Researcher: Which surface of the target, a single-stranded DNA-binding protein from Fodinicola, does this minibinder cover?

Target: MTSEPLVTMTGWLATVPVIKEVRNGQVVCNFTLASTPRRYDREIQAWRDEETLFLRITCWQQMAKNVAASITKGDPIVVHGKFSIRRYEKDGQQRVSNEISAFSVGPNLEFGQAVFTRISTAPAPAQPLREAEVMAEMQETPLAA

Starting binder: GGYVRKAVLFFSDKEGRRVRVEVTKKVVMIERLDLPEDSDEPVRERIRPNKYGIDKEAFKNVIKEQLKSASDKEAEEIYQKAKKAYEELLQ

Modelled complex:
Amino acid sequence: MTSEPLVTMTGWLATVPVIKEVRNGQVVCNFTLASTPRRYDREIQAWRDEETLFLRITCWQQMAKNVAASITKGDPIVVHGKFSIRRYEKDGQQRVSNEISAFSVGPNLEFGQAVFTRISTAPAPAQPLREAEVMAEMQETPLAA
Amino acid sequence: GGYVRKAVLFFSDKEGRRVRVEVTKKVVMIERLDLPEDSDEPVRERIRPNKYGIDKEAFKNVIKEQLKSASDKEAEEIYQKAKKAYEELLQ
Repeated sequence: MTSEPLVTMTGWLATVPVIKEVRNGQVVCNFTLASTPRRYDREIQAWRDEETLFLRITCWQQMAKNVAASITKGDPIVVHGKFSIRRYEKDGQQRVSNEISAFSVGPNLEFGQAVFTRISTAPAPAQPLREAEVMAEMQETPLAA
Repeated sequence: GGYVRKAVLFFSDKEGRRVRVEVTKKVVMIERLDLPEDSDEPVRERIRPNKYGIDKEAFKNVIKEQLKSASDKEAEEIYQKAKKAYEELLQ
């Protein structure tokens, strides 16, 4: 049990997922979730939108691969995970990132339908592991110094 | 089997950081070429093109994360070259 809060958030992807690989074989996927809470305002008897929350979502290992293959910018999702705040510097300025390290991510079926494809844990079928490729080198451009 | 067409582009910044940008119809991969073996920085980053192509914001952000001295204008120029290569693969 951790001291960081566990949260469940719904929202839409504000960015395209980016998969990153480190030399030690660790895989991570990052994207931004936009979540806009709504509150019933009794004085006007209507729902009103509150400020949008932007959260950086981090997914690891197999879930990172599944997420990047399954959802993209504009998709509605549910995220459950550990909330934290990260402080960092960009362009000489201190910045704050509200983050969720995800335990689960799924499409939000309030807004649509999904087809689930199970990831097999059985041994991979015997098949050629590589395709022959034709490499078309279009351009090489070094950046100016 | 089949063959996968791809385009390979190389870029560097003024501080000697280098990337290989590999473009296929299904994935854009940016690989860092100058990282030491013990680096904990990402060595490869991947973006899946959508129906409108390579997302510009995502691509430029990855380029600026990897080529840390590249300006926004330089990242834009790299994006335009990757976009052109992608479009030629679709033909």

Modeller: Mainly an exposed strand, V18 to V22, and the loops at either end. The binder's fourth strand pairs with it through backbone hydrogen bonds, V43 and R44 to target E21 and R46 to target I19. The binder's L35 and P36 make backbone hydrogen bonds to target R23, and salt bridges join its R44 and R46 to target E21, E65 to K20, and D55 to K73. Every structure and outcome here comes from a computer prediction, with nothing measured in an assay.

Researcher: What's R5K likely to do to binding?

Modeller: Likely enhance it, so this mutant becomes the baseline. Position 5 lies in a loop near the binder's N-terminus, and neither arginine nor lysine makes steady contact with the target. The charge stays the same and the binder settles a little differently, but no direct contact explains the gain.

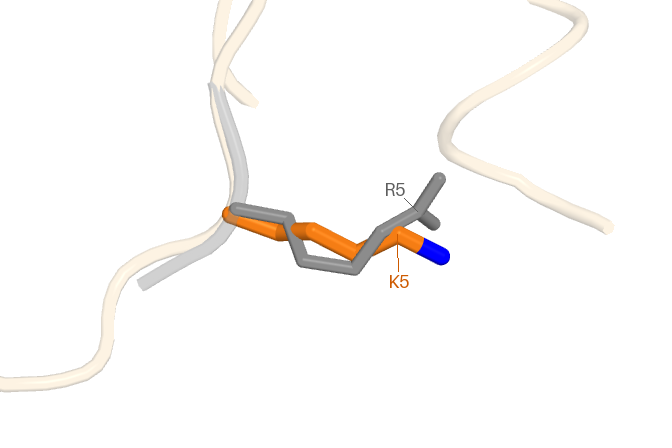
R5K, with the old binder laid onto the new pose and no target residue near enough to draw; close-ups show the old side chain in gray, the new in orange and target residues in blue. In every panel, a dashed line is a polar contact in that particular model; the description keeps to bonds found in a majority of the models.

Researcher: Any predicted binding benefit from E37D?

Modeller: None. It's a liability in the model, and we keep E37. This binder loop residue only grazes target R23, as does the shorter aspartate. The binder repositions, but that faint contact doesn't account for the loss.

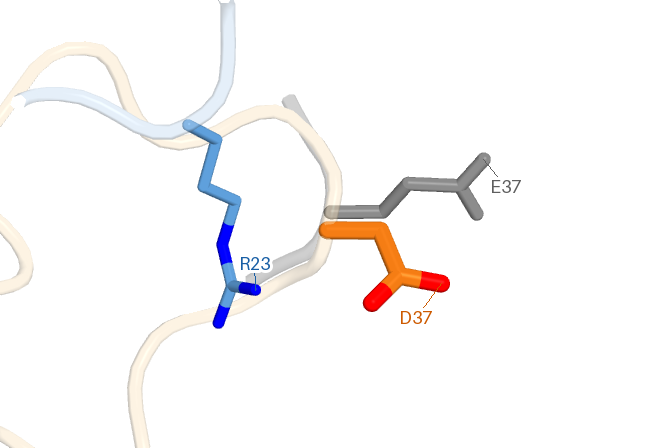
E37D beside target R23.

Researcher: Before I put V43Y on the order sheet, does the model say it hurts binding?

Modeller: No, it's predicted to be essentially neutral, and the baseline stands. On the pairing strand, tyrosine keeps valine's backbone bond to target E21 and its contacts with V22 and R23, and also leans against E21. However, the binder's L35 and P36 lose their bonds to R23, and R44 loses its salt bridge to E21. The added contact may offset those losses.

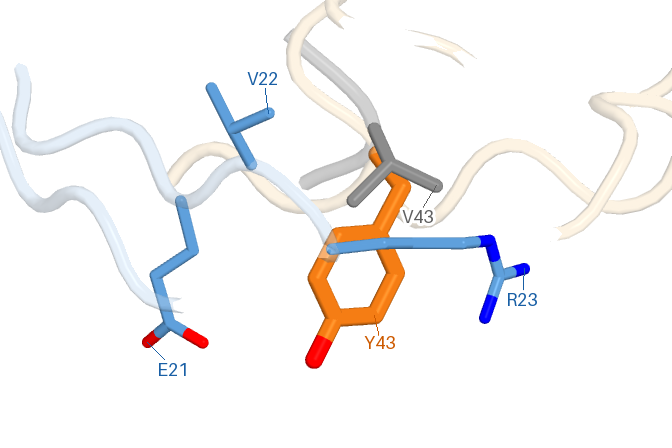
V43Y with target E21, V22 and R23.

Researcher: Compare the E37K mutant with the baseline: which is predicted to bind more tightly?

Modeller: The baseline is. Lysine also just brushes target R23, and the binder moves. Repulsion between positive charges is a tempting explanation, but aspartate kept the negative charge and also fared worse. Charge alone can't explain the preference for glutamate.

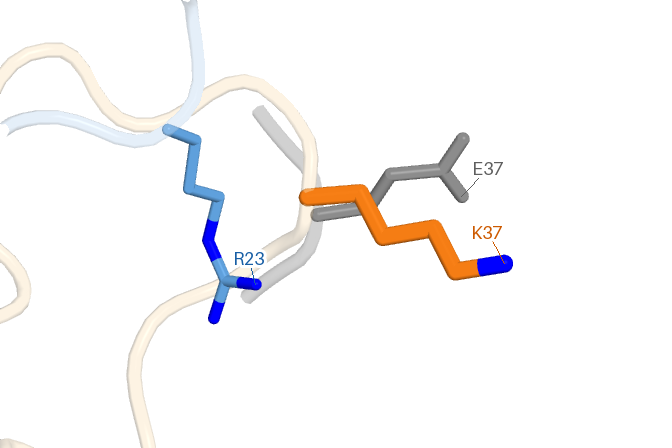
E37K beside target R23.

Researcher: What is the expected affinity change for V43E?

Modeller: A large decrease, so valine stays. Glutamate keeps the backbone bond to target E21 and gains a salt bridge to R23, but loses contact with V22. The binder shifts, and its P36 lets go of R23. Since valine and tyrosine both rest against V22, I infer that nonpolar contact there is worth more than an exposed charge pair.

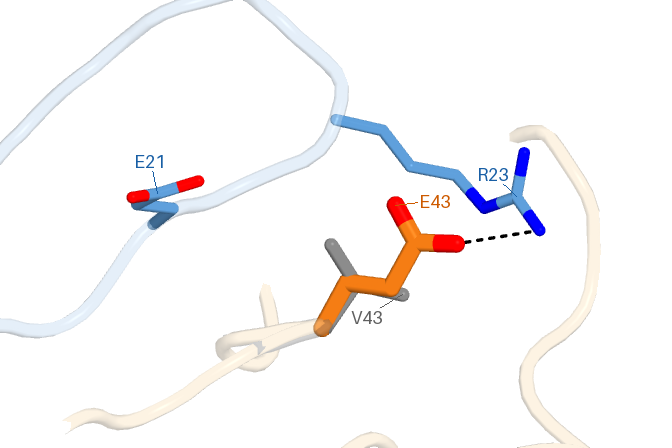
V43E with target E21 and R23, the old binder laid onto the new pose.

Researcher: True or false: A7I, F11I, E41D and E74K together weaken predicted binding.

Modeller: True, by a wide margin, and none is kept. The model can no longer place the binder reliably. Before, the binder's A7 and F11 in the first strand and E74 in the second helix had no steady target contact, while loop residue E41 skimmed target V22. Changing two first-strand side chains might disturb the fold, but no single substitution can be blamed.

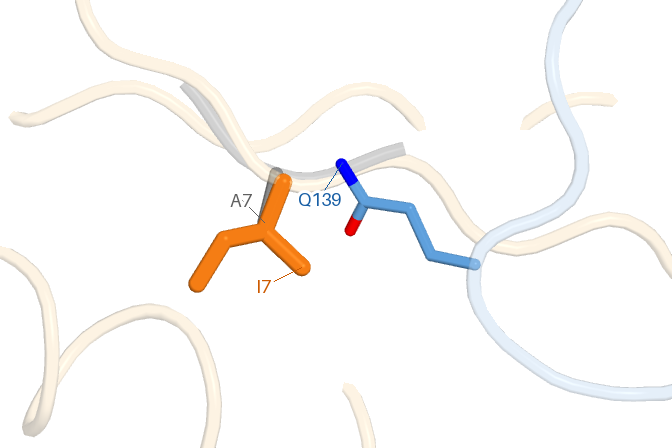
A7I near target Q139, with the mutant laid onto the baseline's pose.

Researcher: What's K14M likely to do to binding?

Modeller: Likely diminish it greatly, so lysine stays. K14 sits in a binder loop without a lasting target contact, yet with uncharged methionine there the model finds no convincing arrangement for the complex. The contacts don't tell us why.

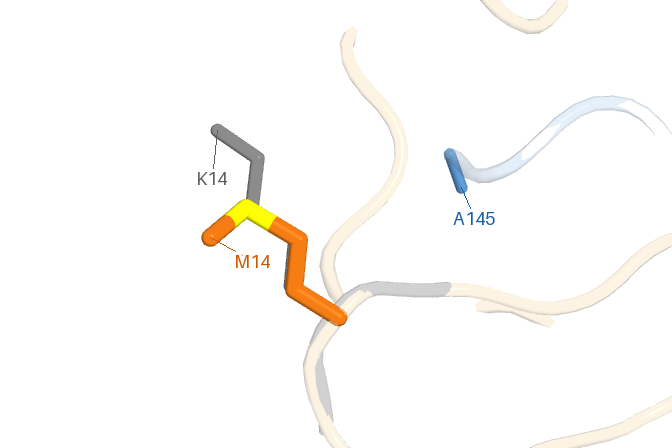
K14M near target A145, with the mutant laid onto the baseline's pose.

Researcher: Any predicted binding benefit from F10M?

Modeller: No benefit, no harm, and the baseline is unchanged. A flexible hydrophobic side chain replaces an aromatic one in the binder's first strand. The binder adjusts its position, but neither residue holds on to the target.

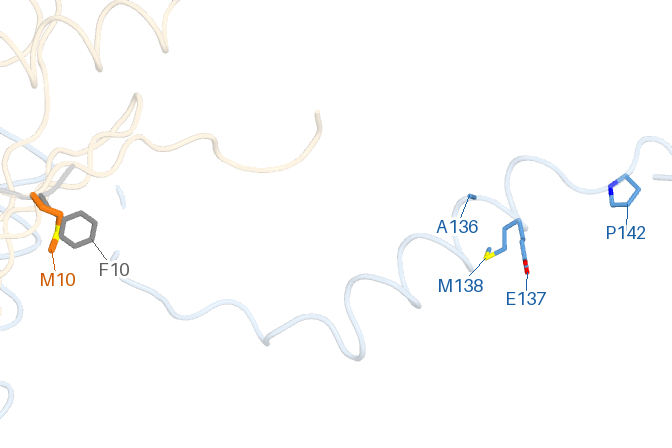
F10M with target A136, E137, M138 and P142.

Researcher: Before I order F11R, L35M, D40V and E77W together, do they hurt predicted binding?

Modeller: Yes, it suffers badly, and we drop them. The binder's L35 had a backbone bond to target R23 and D40 lightly touched V22, both from a loop. F11 in the first strand and E77 in the second helix had no steady contact. The mutant's placement is too uncertain to read new contacts. Putting a charge in place of hydrophobic F11 could unsettle the fold, though that substitution isn't isolated.

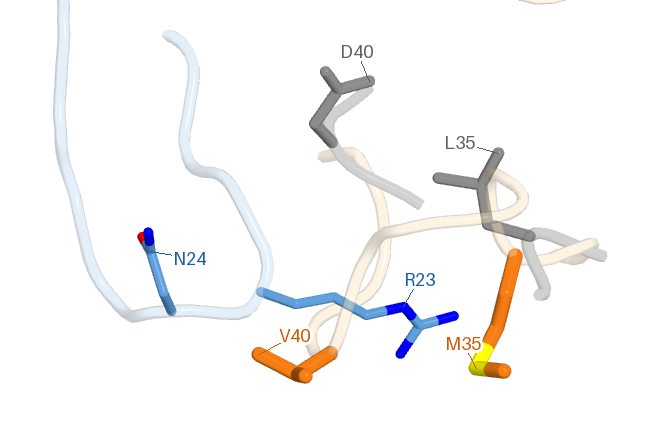
L35M and D40V near target R23 and N24, with the mutant laid onto the baseline's pose.

Researcher: Compare the mutant carrying F10M, F11L, I47L and R48M with the baseline: which is predicted to bind more tightly?

Modeller: The mutant, and all four substitutions enter the baseline. On the pairing strand, L47 grazes target V16, P17 and V18 as isoleucine did. Position 48 trades arginine's contact with target A69 for methionine's light touch on V16 and A68, nonpolar neighbours that may suit it.

The binder also shifts and meets the target's C-terminal stretch. M10 brushes target Q139 and E140, and L11 brushes E140. The binder's K6 rests against M135, S12 makes a backbone bond with L143, and E74 lies against L143. F10M was neutral alone, so the gain probably needs at least one of the others, but I can't say which.

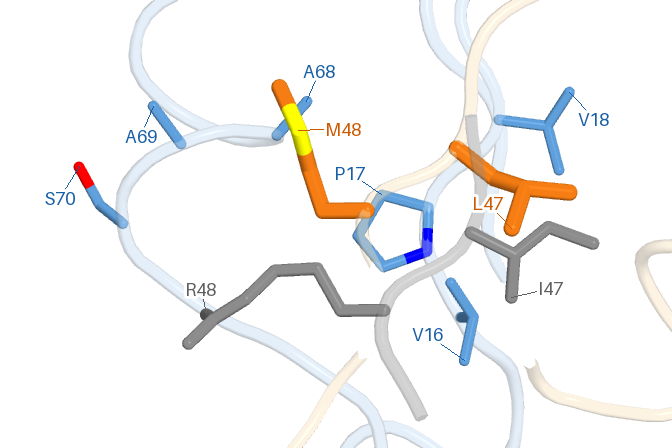
R48M and I47L with target V16, P17, V18, A68, A69 and S70.

Researcher: What is the expected affinity change for P36L, L47I, A58E and E74R together?

Modeller: A large decrease, so none carries forward. In the binder's loop, L36 loses proline's backbone bond to target R23. Restoring I47 leaves the same faint contacts. In the first helix, E58 presses against target V18, which alanine only skimmed, putting a charge beside a hydrophobic group. R74 exchanges contact with target L143 for a salt bridge to E140. The binder moves, and its K6, S12 and K14 lose hold of the target's C-terminal stretch. Several of these changes could contribute.

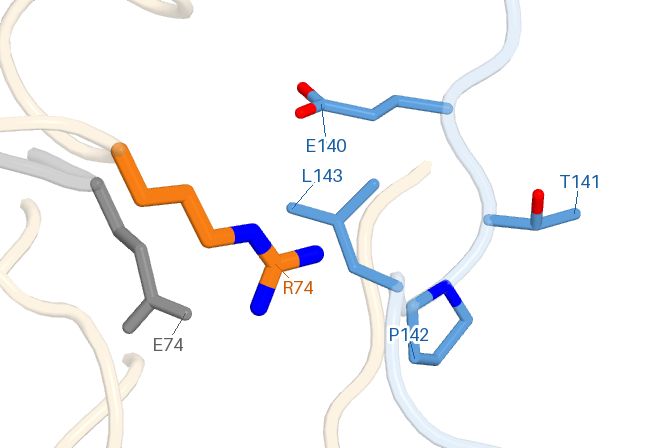
E74R with target E140, T141, P142 and L143.

Researcher: True or false: E45Y weakens predicted binding.

Modeller: False, it's predicted to strengthen it, and Y45 joins the baseline. On the pairing strand, both glutamate and tyrosine lie against target K20. Lysine has a long hydrocarbon stem, which a ring may cover better. The binder also resettles, and its N50 gains a hydrogen bond to target T72. K6, S12 and K14 lose their C-terminal contacts here too, so those look dispensable.

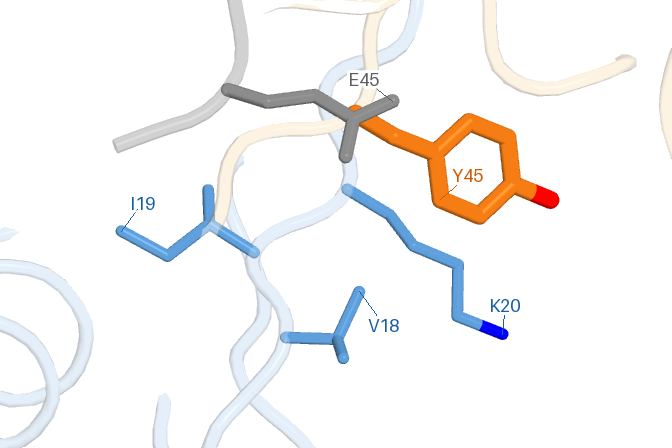
E45Y with target V18, I19 and K20.

Researcher: What are K6L, P36V, N50G and K81L together likely to do to binding?

Modeller: Likely diminish it sharply, so the baseline holds. Glycine at binder loop position 50 has no side chain, and both the hydrogen bond and the close contact with target T72 disappear. V36 keeps the backbone bond to R23. As the binder shifts, L6 grazes target E133 and V134, where lysine had no steady contact, and position 81 in the second helix stays out of the interface. Losing T72 is a plausible cause, though it isn't isolated.

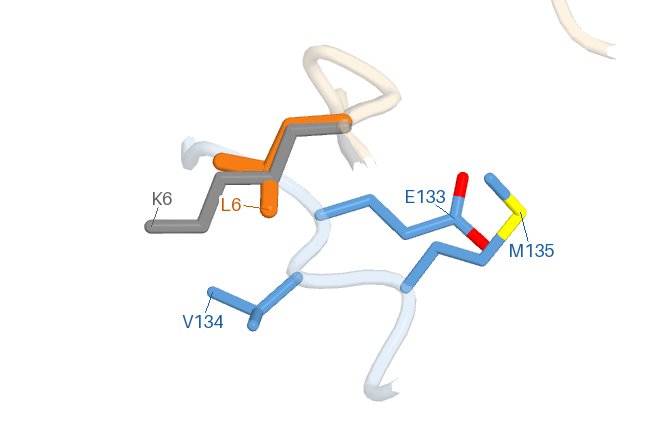
K6L with target E133, V134 and M135, the old binder laid onto the new pose.

Researcher: Any predicted binding benefit from V4M, E41F, N50H and A85V together?

Modeller: None. The set is a predicted liability and isn't kept. H50 still rests on target T72 but lacks asparagine's hydrogen bond. The binder shifts, and the rest changes little: loop position 4 brushes target M135 instead of V134, F41 skims V22 as glutamate did, and helix position 85 makes no steady contact. This again suggests the T72 bond is useful, with the same caution about combined substitutions.

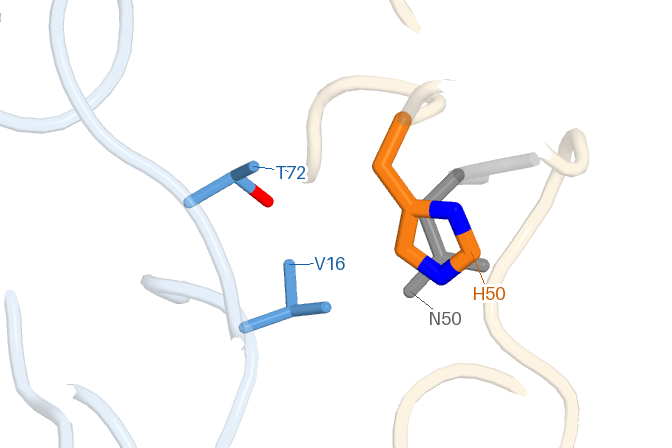
N50H with target V16 and T72.

Researcher: Before I put L35F on the order sheet, does it hurt predicted binding?

Modeller: Yes, it suffers, so leucine stays. The bulkier loop residue loses the backbone bond to target R23 and only grazes it. The binder's K6 gains contact with target M135 and a backbone bond to A136, and L9 meets M138, without making up the difference. V43Y lost the same R23 bond at no net cost, so that may be only part of the reason.

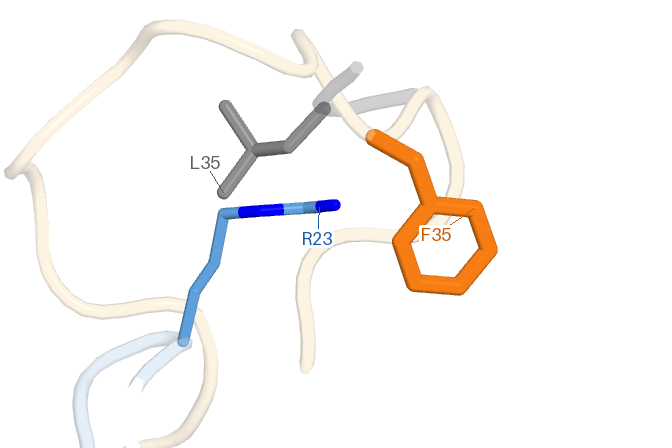
L35F beside target R23, with the old binder laid onto the new pose.

Researcher: Compare the mutant carrying K5P, L11M, Y45F and R46K with the baseline: which is predicted to bind more tightly?

Modeller: Neither; they look equivalent, and we keep the baseline. F45 lies against target K20 like tyrosine, hinting that the ring matters more than the hydroxyl. K46 keeps the backbone bond to I19 and the salt bridge to E21, and nestles against both. Positions 5 and 11 have no steady contact before or after. The binder shifts, losing V43's contact with V22 and N50's bond to T72, so gains and losses may cancel.

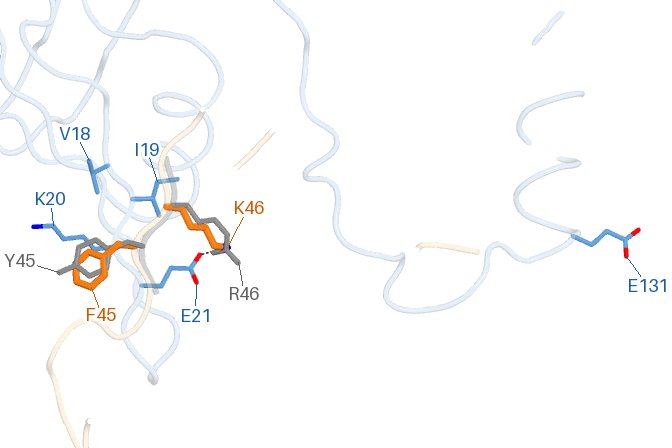
R46K and Y45F with target V18, I19, K20, E21 and E131.

Researcher: What is the expected affinity change for R46Y?

Modeller: None to speak of, so arginine stays. With some repositioning, tyrosine keeps the backbone bond to target I19, rests against that residue, and replaces the salt bridge to E21 with a hydrogen bond. Position 46 apparently needs no positive charge if it can still reach E21 with a polar group.

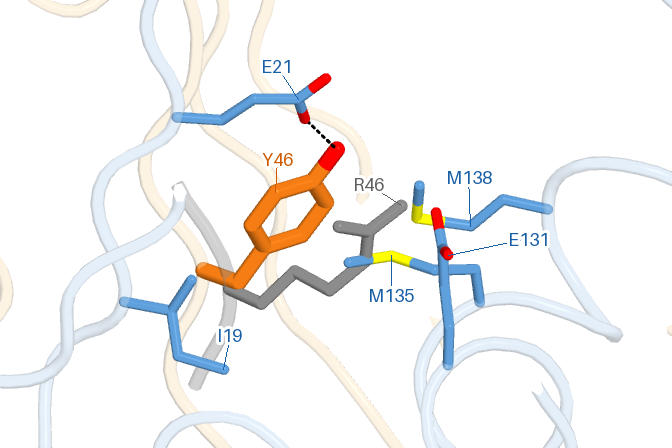
R46Y with target I19, E21, E131, M135 and M138.

Researcher: True or false: D40Q weakens predicted binding.

Modeller: False; predicted binding barely shifts, and D40 stays. The binder moves somewhat, but either loop residue only skims target V22, so the charge seems to matter little.

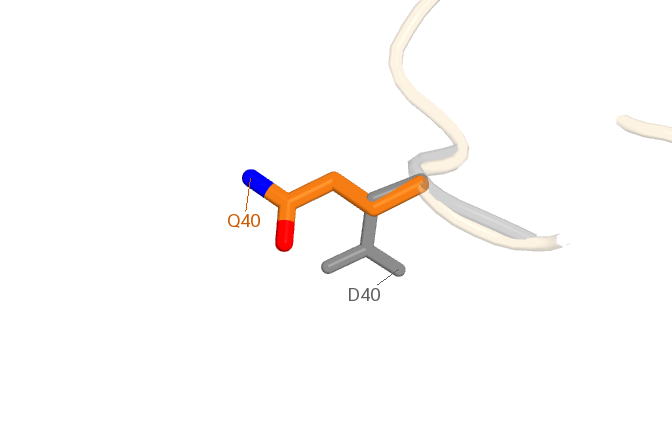
D40Q, with no target residue near enough to draw.

Researcher: What's V43Y likely to do to binding on the present baseline?

Modeller: Likely nothing, as before, so valine remains. Tyrosine keeps the backbone bond to target E21 and the contact with V22, and adds contact with E21 and R23. The binder shifts, and its L35 and P36 again lose their bonds to R23, which looks like the same even trade.

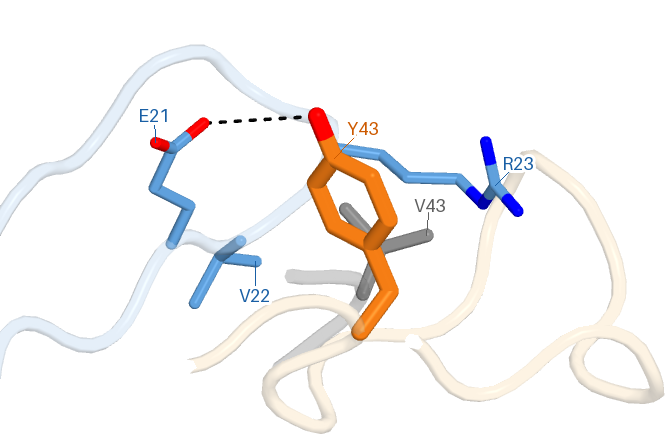
V43Y with target E21, V22 and R23.

Researcher: Which design comes out best overall?

Modeller: The one carrying R5K, F10M, F11L, E45Y, I47L and R48M. It is predicted to bind far better than the start, and the model is confident in its interface.

Final binder: GGYVKKAVLMLSDKEGRRVRVEVTKKVVMIERLDLPEDSDEPVRYRLMPNKYGIDKEAFKNVIKEQLKSASDKEAEEIYQKAKKAYEELLQ

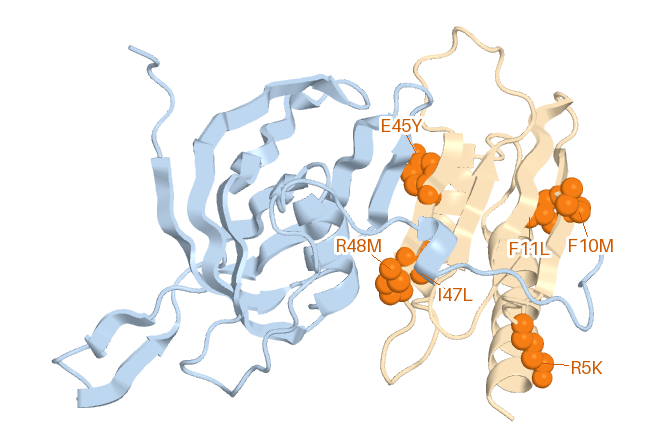
The whole final complex, with the target pale blue, the binder pale orange and side chains that differ from the start as orange spheres.

Researcher: What does this target want from a binder?

Modeller: The predictions favor a strand that pairs with the target's exposed strand, with backbone bonds from binder positions 43 and 44 to E21 and from 46 to I19. They favor valine or tyrosine at 43 against target V22, an aromatic ring at 45 against K20, and a side chain at 46 that can bond to E21, such as arginine or tyrosine.

Around that strand, the best design has R44 bridging to target E21, P42 against K20, and L35 and P36 bonded to R23. At the other end, M48 rests on target A68, N50 hydrogen-bonds to T72, and D55 meets V16 and K73, though their separate contributions are unresolved.

The predictions argue against glutamate at binder position 43, phenylalanine at 35, aspartate or lysine at 37, and methionine at 14. They also favor lysine over arginine at 5, for reasons the contacts don't reveal. A new salt bridge or extra contact with the target's C-terminal stretch is no guarantee of a predicted gain.